# Nanobody replacements against a Burkholderiales tail assembly chaperone

The target, a tail assembly chaperone from Burkholderiales: MSTILNRAAILAANDLATVTVDVPEWGGAVIIRSMTGAQRDAYETSLMTKDVSGRYTIDTENMRAKLVIFTAVDETGTPLFTPDDLSALVGKNAAVIERLFVTAQRINGLSKDAVADAEKNSVSGQPDASASGSPQPSA

The starting nanobody, numbered sequentially along its chain: EVQLVESGGGVVQPGGSLRLSCVASRIPFEGGIFAWYRQTPGNQRDWLATIFSSGRKLYADSVKGRFTVSRDNAKNTVYLQMNSLRPEDTALYYCRDIMDEYWGQGTLVTVSS

The two are predicted to dock like this:
């Protein structure tokens, strides 16, 4: 049963999630955090680019590295990167950037299979519920 | 499984209108960033329009003023309203979830007299 929140409770809640991603290729781990609404807007704006004619287009080539820039943080929650780091990140191991990107998508609700699995996987200790063949939401 | 299914294509005369639909099977649609592309034989897919999760819209110059992208989060559907169609708009039209790089199978639009 859910408590109905008031203004004060909503504003006081700490609602940003983090996930630590192991990166043995770099000899350590990276913390990925969910974005605030303002950060989500800034990320989306960063995907709006201009071609050589000055006309707007959509940047799908750098979107992975850009999402890492907006979501990678240190242990205090401070961003590790700025937009100036884009070219350096694009030069990194693509599989590592993909791993970080997929995690960032998931915790920010940008992946089709993100948090839905956690809801359906909350059943513990009962691997066969006798309701055989129940369809599960797939992502 | 994740699927994008385009529909609404067909044959229309120059100056006519069509509305394309793209139904995304599954959650979370509301956070998604969706785009429309088109492709003619022998060419690369051309970007046409994007609708962001905020509802912000961006258009290629070739279709600005004639095409309108929209979304209905309750129906998990993205639309492309195409007005003032020209023979050069004849193409296979694709919907794309930008973040997942998943493509639909496309819906064919033919503009001919």
């Amino acid at each position: 049963m859910s408590t109905i929140l008031n203004r004060a409770a909503i504003l006081a809640a700490n609602d940003l999630a983090t996930v630590t991603v192991d990166v043995p290729e770099w000899g350590g781990a990276v913390i990925i955090r969910s974005m605030t609404g303002a950060q989500r807007d800034a990320y989306e704006t960063s995907l709006m680019t201009k071609d050589v004619s000055g006309r707007y287009t959509i940047d799908t080539e750098n979107m992975r590295a850009k999402l890492v820039i907006f979501t990678a943080v240190d242990e205090t929650g401070t961003p590790l990167f700025t937009p100036d780091d884009l070219s350096a990140l694009v030069g990194k191991n693509a599989a590592v950037i993909e791993r970080l990107f997929v995690t960032a998508q998931r915790i920010n609700g940008l992946s089709k299979d993100a948090v839905a699995d956690a809801e359906k996987n909350s059943v513990s200790g009962q691997p066969d519920a006798s309701a055989s063949g129940s369809p599960q939401p797939s992502a | 499984e994740v699927q994008l299914v385009e529909s609404g294509g067909g044959v229309v005369q120059p100056g006519g209108s069509l509305r394309l639909s793209c139904v995304a099977s599954r959650i979370p649609f509301e956070g998604g960033i969706f785009a429309w592309y088109r492709q003619t034989p022998g060419n690369q897919r051309d970007w046409l329009a994007t609708i962001f999760s905020s509802g912000r819209k961006l258009y290629a110059d070739s279709v600005k003023g004639r095409f309108t992208v929209s979304r209905d989060n309750a129906k998990n559907t993205v639309y492309l309203q195409m007005n003032s169609l020209r023979p050069e708009d004849t193409a296979l039209y694709y919907c794309r979830d930008i973040m997942d790089e998943y493509w639909g199978q496309g819906t064919l639009v033919t503009v001919s007299s």

All structures and binding effects described here came from computation, not experiment.

## The CDR loops and the target's strands

The first mutant had phenylalanine in place of Leu58 in CDR2 and glycine in place of Glu101 in CDR3. Leu58 had rested against target Met48, Tyr56 and Thr57, while Glu101 had touched target Met63 and formed a salt bridge with Arg64. The predicted effect was positive, and this became the parent sequence. In a shifted pose, Phe58 kept target Met48 and Tyr56, and Gly101 made no lasting contact. The aromatic ring may have suited that greasy patch, but neither replacement was tested alone.

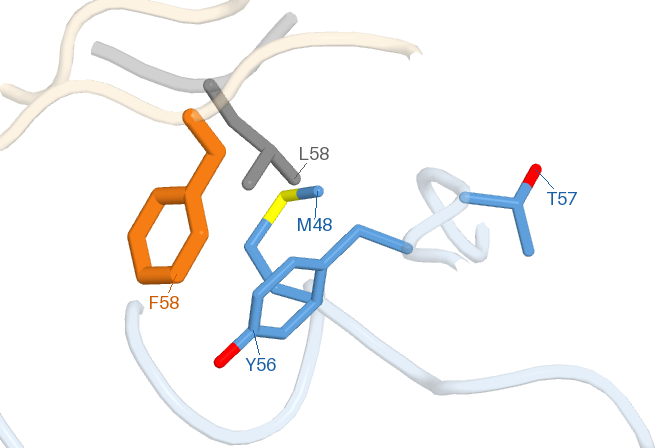
Phenylalanine (orange) in place of binder Leu58 (gray), with target Met48, Tyr56 and Thr57 (blue). These views use one predicted model apiece and draw its polar contacts as dashes; the description keeps to bonds found in a majority of the models.

Next came isoleucine in place of Glu30, leucine in place of Phe58 and tyrosine in place of Ile98. Glu30, in CDR1, had grazed target Gln136, Phe58 had covered target Met48 and Tyr56, and Ile98, in CDR3, had met target Ile58 and Thr60. The modelled interface deteriorated sharply, so the parent sequence stayed. No reliable pose emerged to show which replacement was responsible.

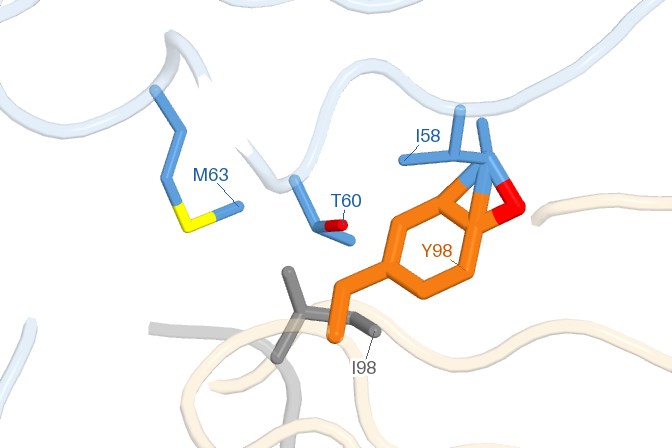
Tyrosine in place of binder Ile98, with target Ile58, Thr60 and Met63.

## CDR2 and the helix around target Glu44

Leucine went in place of both Arg26, a CDR1 residue with no stable contact, and Ser54, a CDR2 residue that brushed target Glu44. Predicted affinity was essentially unchanged, and the mutant was not kept. Leu26 stayed clear of the target, while Leu54 leaned on target Arg40. That gain was perhaps offset as the pose moved and binder Arg56 lost its hydrogen bond to the backbone of target Asp41.

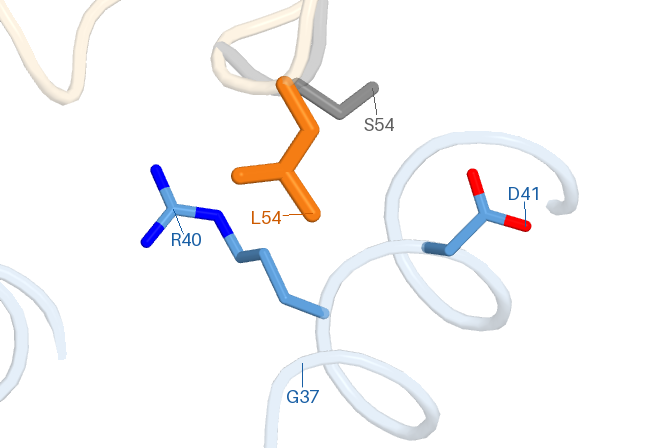
Leucine in place of binder Ser54, with the parent overlaid on the new pose beside target Gly37, Arg40 and Asp41.

Another mutant carried lysine in place of Phe52 and methionine in place of Ser53. Phe52 had lain across target Glu44, Leu47 and Met48, and Ser53 had hydrogen-bonded to Glu44. This was expected to be a far weaker binder and was dropped. It could not be placed with confidence, though a charged lysine would plausibly be a poor substitute for a ring against leucine and methionine.

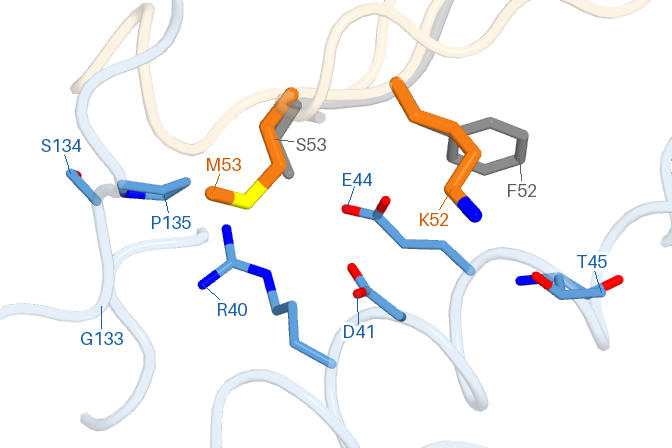
Lysine and methionine in place of binder Phe52 and Ser53, overlaid on the parent's pose near target Arg40, Asp41, Glu44 and Thr45.

Glycine in place of Phe52 was then combined with asparagine in place of Arg56 and tyrosine in place of Ile98. Phe52 and Ile98 had supplied the packing already described, while Arg56 had formed a salt bridge with target Glu44 and hydrogen bonds to Thr45 and the Asp41 backbone. The modelled interaction became much weaker, and the parent sequence stood. Gly52 and Asn56 hardly reached the target. Tyr98 spread over target Leu47, Ile58, Thr60 and Met63 and hydrogen-bonded to the Asp59 backbone, apparently too little to repay the losses in CDR2.

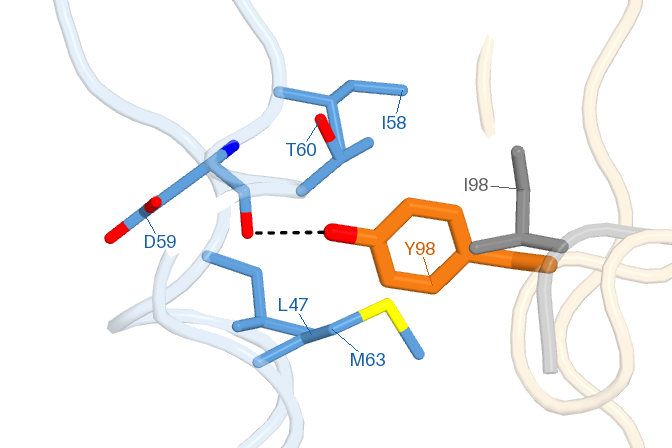
Tyrosine in place of binder Ile98, among target Leu47, Ile58, Asp59, Thr60 and Met63.

The following mutant had leucine in place of Thr50, histidine in place of Phe52 and phenylalanine in place of Ser53. The old residues had touched, respectively, target Ile58, the Glu44, Leu47 and Met48 patch, and Glu44. The predicted effect was strongly negative, and nothing was carried forward. Without a dependable pose, crowding or the more polar ring at 52 could only be suspected.

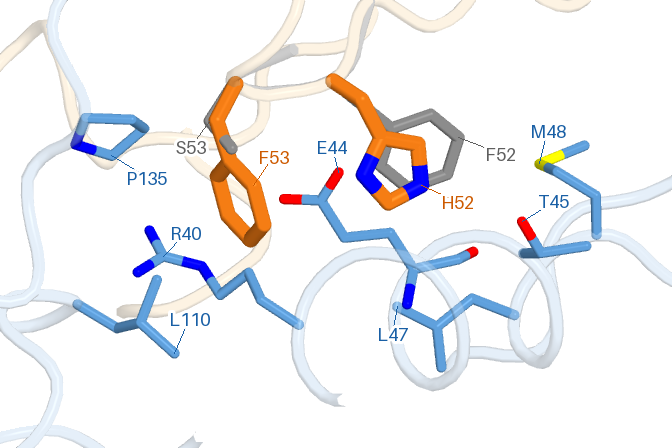
Histidine and phenylalanine in place of binder Phe52 and Ser53, overlaid on the parent's pose near target Glu44, Leu47, Met48 and Leu110.

Phenylalanine in place of Thr50 was tested alone, at a CDR2 position that had sat against target Ile58. Predicted affinity was lower, so threonine remained. The ring kept that contact and added target Met48 and Thr57, but the pose moved. The contacts did not explain the decline, although the extra bulk may have displaced the loop.

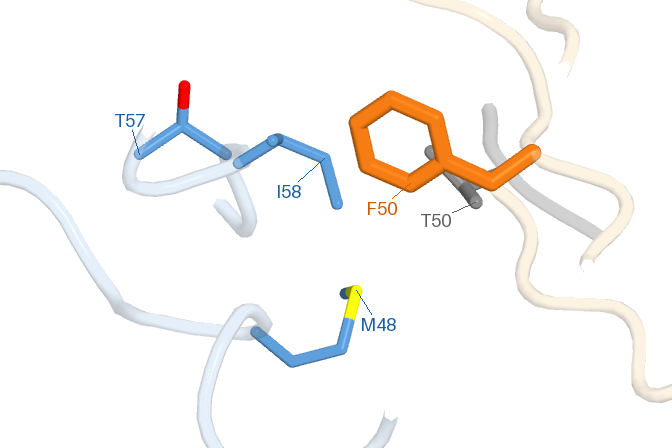
Phenylalanine in place of binder Thr50, with target Met48, Thr57 and Ile58.

## The target's Leu110 loop and acidic patch

Tyrosine in place of Glu30, isoleucine in place of Ser53 and glutamate in place of Gly101 were introduced together. Glu30 had only skimmed target Gln136, Ser53 had hydrogen-bonded to target Glu44, and Gly101 had held no steady contact. The modelled interface improved, making this the new parent sequence. Tyr30 just reached target Gly109, Ile53 settled against target Leu110, and Glu101 recovered its contact with target Met63 and its salt bridge to Arg64. Either the hydrophobic contact or the charge pair could have helped.

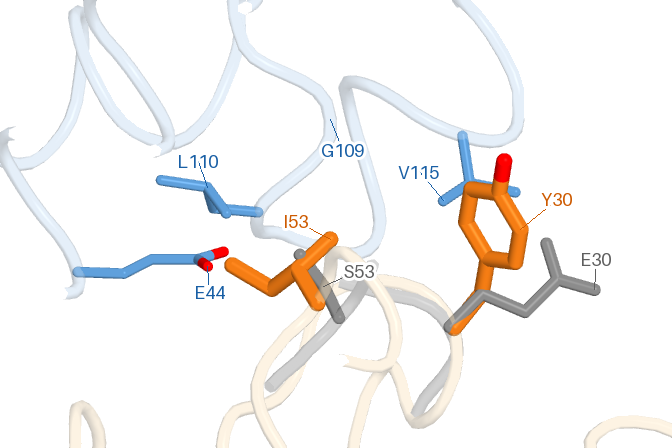
Tyrosine and isoleucine in place of binder Glu30 and Ser53, with the parent overlaid on the new pose near target Glu44, Gly109, Leu110 and Val115.

Asparagine in place of Arg56 was next examined by itself. The arginine now formed salt bridges with target Asp41 and Glu44, alongside its hydrogen bonds to Thr45 and the Asp41 backbone. The modelled interaction got weaker, and arginine was retained. Asn56 had no lasting contact, probably because it lacked both the reach and the positive charge to engage this acidic surface.

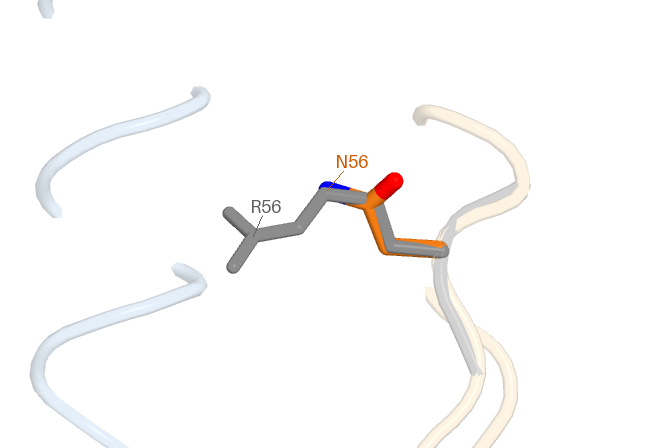
Asparagine in place of binder Arg56, with the parent overlaid on the new pose and no target residue close enough to draw.

Ser54, which in this parent hydrogen-bonded to target Glu44, was the next site, with aspartate in its place. Predicted affinity fell steeply, and the replacement was discarded. Asp54 brought a negative charge close to target Asp41 and Glu44, and binder Phe52 slipped off target Leu47. Repulsion was the likely cause, since uncharged leucine had been tolerated here in the earlier parent.

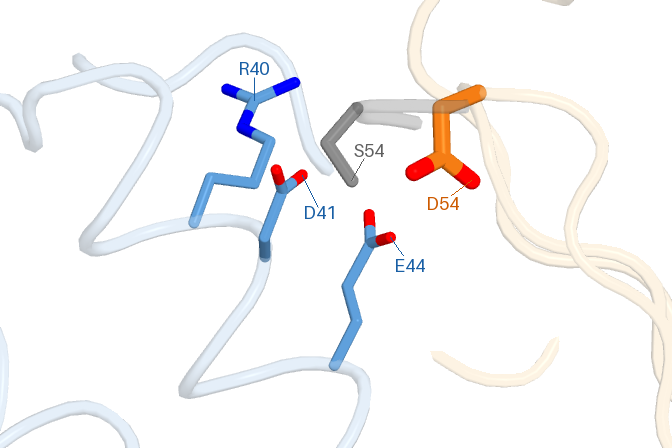
Aspartate in place of binder Ser54, near target Arg40, Asp41 and Glu44.

## The patch around target Leu47 and Met48

Tyrosine in place of Phe52 added a hydroxyl to a ring that had contacted target Glu44, Leu47, Met48 and Ile58. The modelled interface deteriorated badly, leaving the parent sequence unchanged. Tyr52 still touched target Glu44 and hydrogen-bonded to its backbone, but lost the hydrophobic partners. Accommodating the hydroxyl seemed to draw the ring away from them.

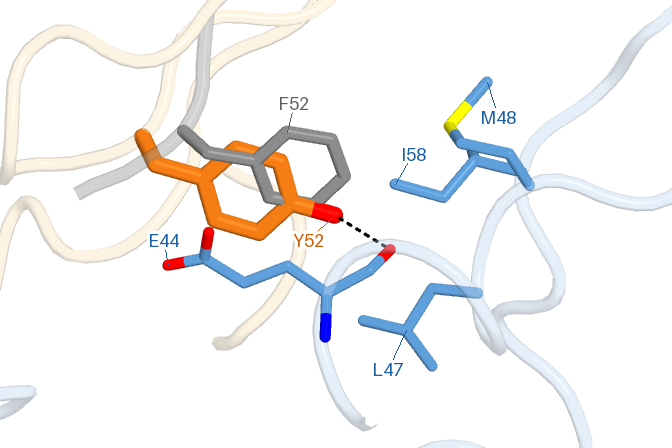
Tyrosine in place of binder Phe52, with target Glu44, Leu47, Met48 and Ile58.

Valine went in place of both Phe52 and Ser54, with leucine in place of Ile98. Phe52 had covered that same patch, Ser54 had hydrogen-bonded to target Glu44, and Ile98 had touched target Ile58 and Thr60. A much weaker binder was expected, and the mutant was set aside. On the target, Val52 reached only Glu44, Val54 lay against Asp41 and Leu98 kept only Ile58. Valine was probably too short to replace the ring, though the other replacements may have contributed.

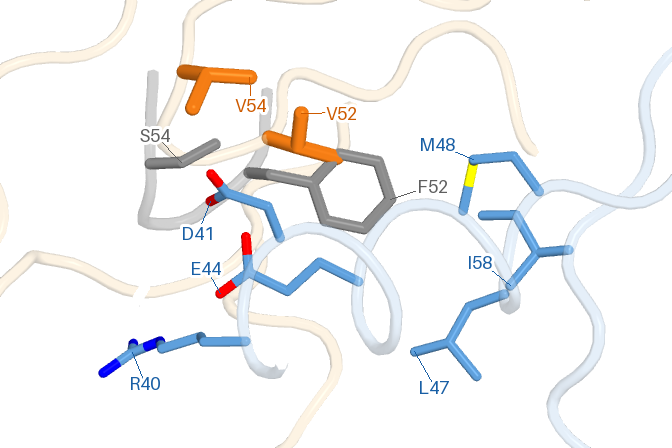
Valines in place of binder Phe52 and Ser54, with target Asp41, Glu44, Leu47, Met48 and Ile58.

Tyrosines were then put in place of Phe52, over the hydrophobic patch, and Arg56, which had engaged target Asp41, Glu44 and Thr45. The predicted effect was heavily negative, so the parent sequence was kept. No trustworthy pose was found. The outcome fitted that of Tyr52 alone, and the arginine's charge was now missing as well.

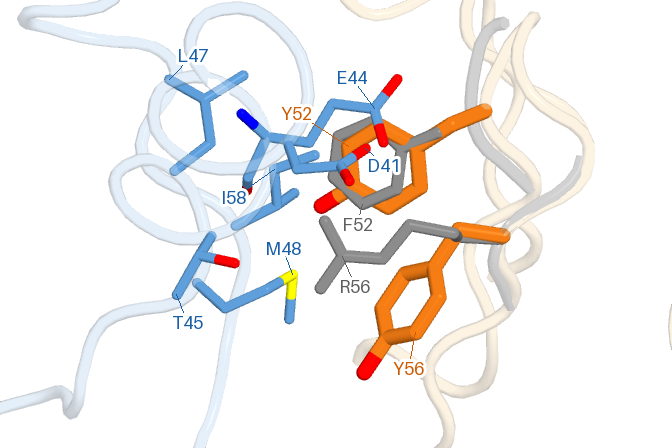
Tyrosines in place of binder Phe52 and Arg56, overlaid on the parent's pose near target Asp41, Glu44, Thr45, Leu47 and Met48.

## CDR1 and target Lys112 and Val115

Valine in place of Phe29 altered a CDR1 residue that had no steady contact with the target. Predicted affinity was higher, and the mutant became the parent sequence. Val29 made no stable contact either, but in the adjusted pose binder Pro28 met target Val115, while binder Arg56 gave up its salt bridge to target Asp41. The benefit was presumably indirect, perhaps through how the loop sat.

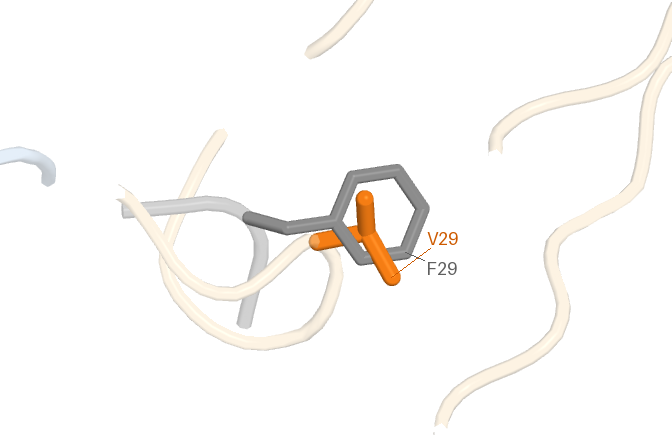
Valine in place of binder Phe29, with no target residue near enough to draw.

Nearby, glutamine went in place of Ile27, which had lightly touched target Lys112 and Val115. The modelled interaction stayed about the same, and isoleucine was kept. Gln27 rested against target Lys112, a peripheral contact that apparently added little.

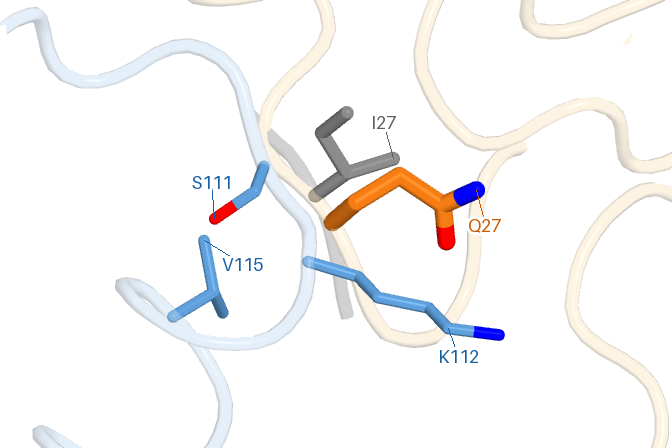
Glutamine in place of binder Ile27, with target Ser111, Lys112 and Val115.

## CDR2 beside target Met48 and Ile58

Asparagine was tried in place of Phe52, whose ring still spanned target Glu44, Leu47, Met48 and Ile58. Predicted affinity was far lower, and phenylalanine stayed. Asn52 touched and hydrogen-bonded to target Glu44 but lost the rest of the patch. As with tyrosine, a new hydrogen bond seemed poor compensation for hydrophobic packing.

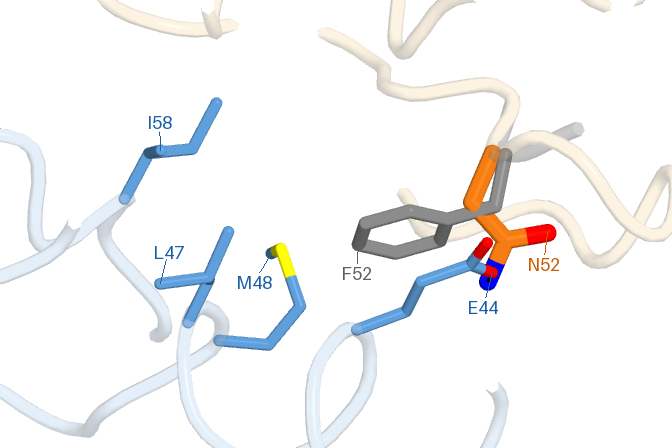
Asparagine in place of binder Phe52, with target Glu44, Leu47, Met48 and Ile58.

## What this target wants from a binder

The best design was the Val29 mutant, which also carried Tyr30, Ile53 and Phe58, with Glu101 restored. It was expected to be a much stronger binder than the starting nanobody, although its modelled interface was only moderately confident.

Its sequence: EVQLVESGGGVVQPGGSLRLSCVASRIPVYGGIFAWYRQTPGNQRDWLATIFISGRKFYADSVKGRFTVSRDNAKNTVYLQMNSLRPEDTALYYCRDIMDEYWGQGTLVTVSS

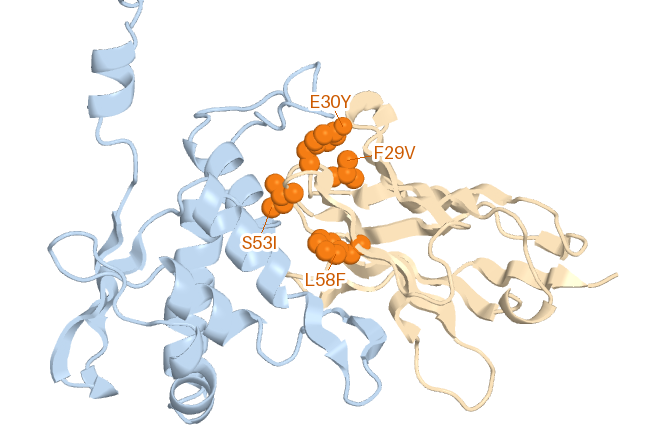
The final complex, with the target pale blue, the binder pale orange and side chains that differ from the start shown as orange spheres.

The predictions favored a CDR2 that paired hydrophobic packing with complementary charge. Binder position 52 called for phenylalanine against target Leu47, Met48 and Ile58, and every mutant lacking it fared much worse. Position 56 favored a long, positive arginine facing target Asp41, Glu44 and Thr45, with an uncharged residue such as serine at 54 and a compact threonine at 50.

Binder Ile53 against target Leu110, binder Phe58 against target Met48 and binder Glu101 paired with target Arg64 all arrived in improved mutants, but none was tested alone. Binder Trp47 and Met99 supplied further packing and were never varied. In CDR1, valine was preferred to phenylalanine at 29 despite making no steady contact.

The predictions argued against negative charge beside target Asp41 and Glu44, a bulky ring at binder position 50, and trading the hydrophobic contacts of binder Phe52 for a hydrogen bond.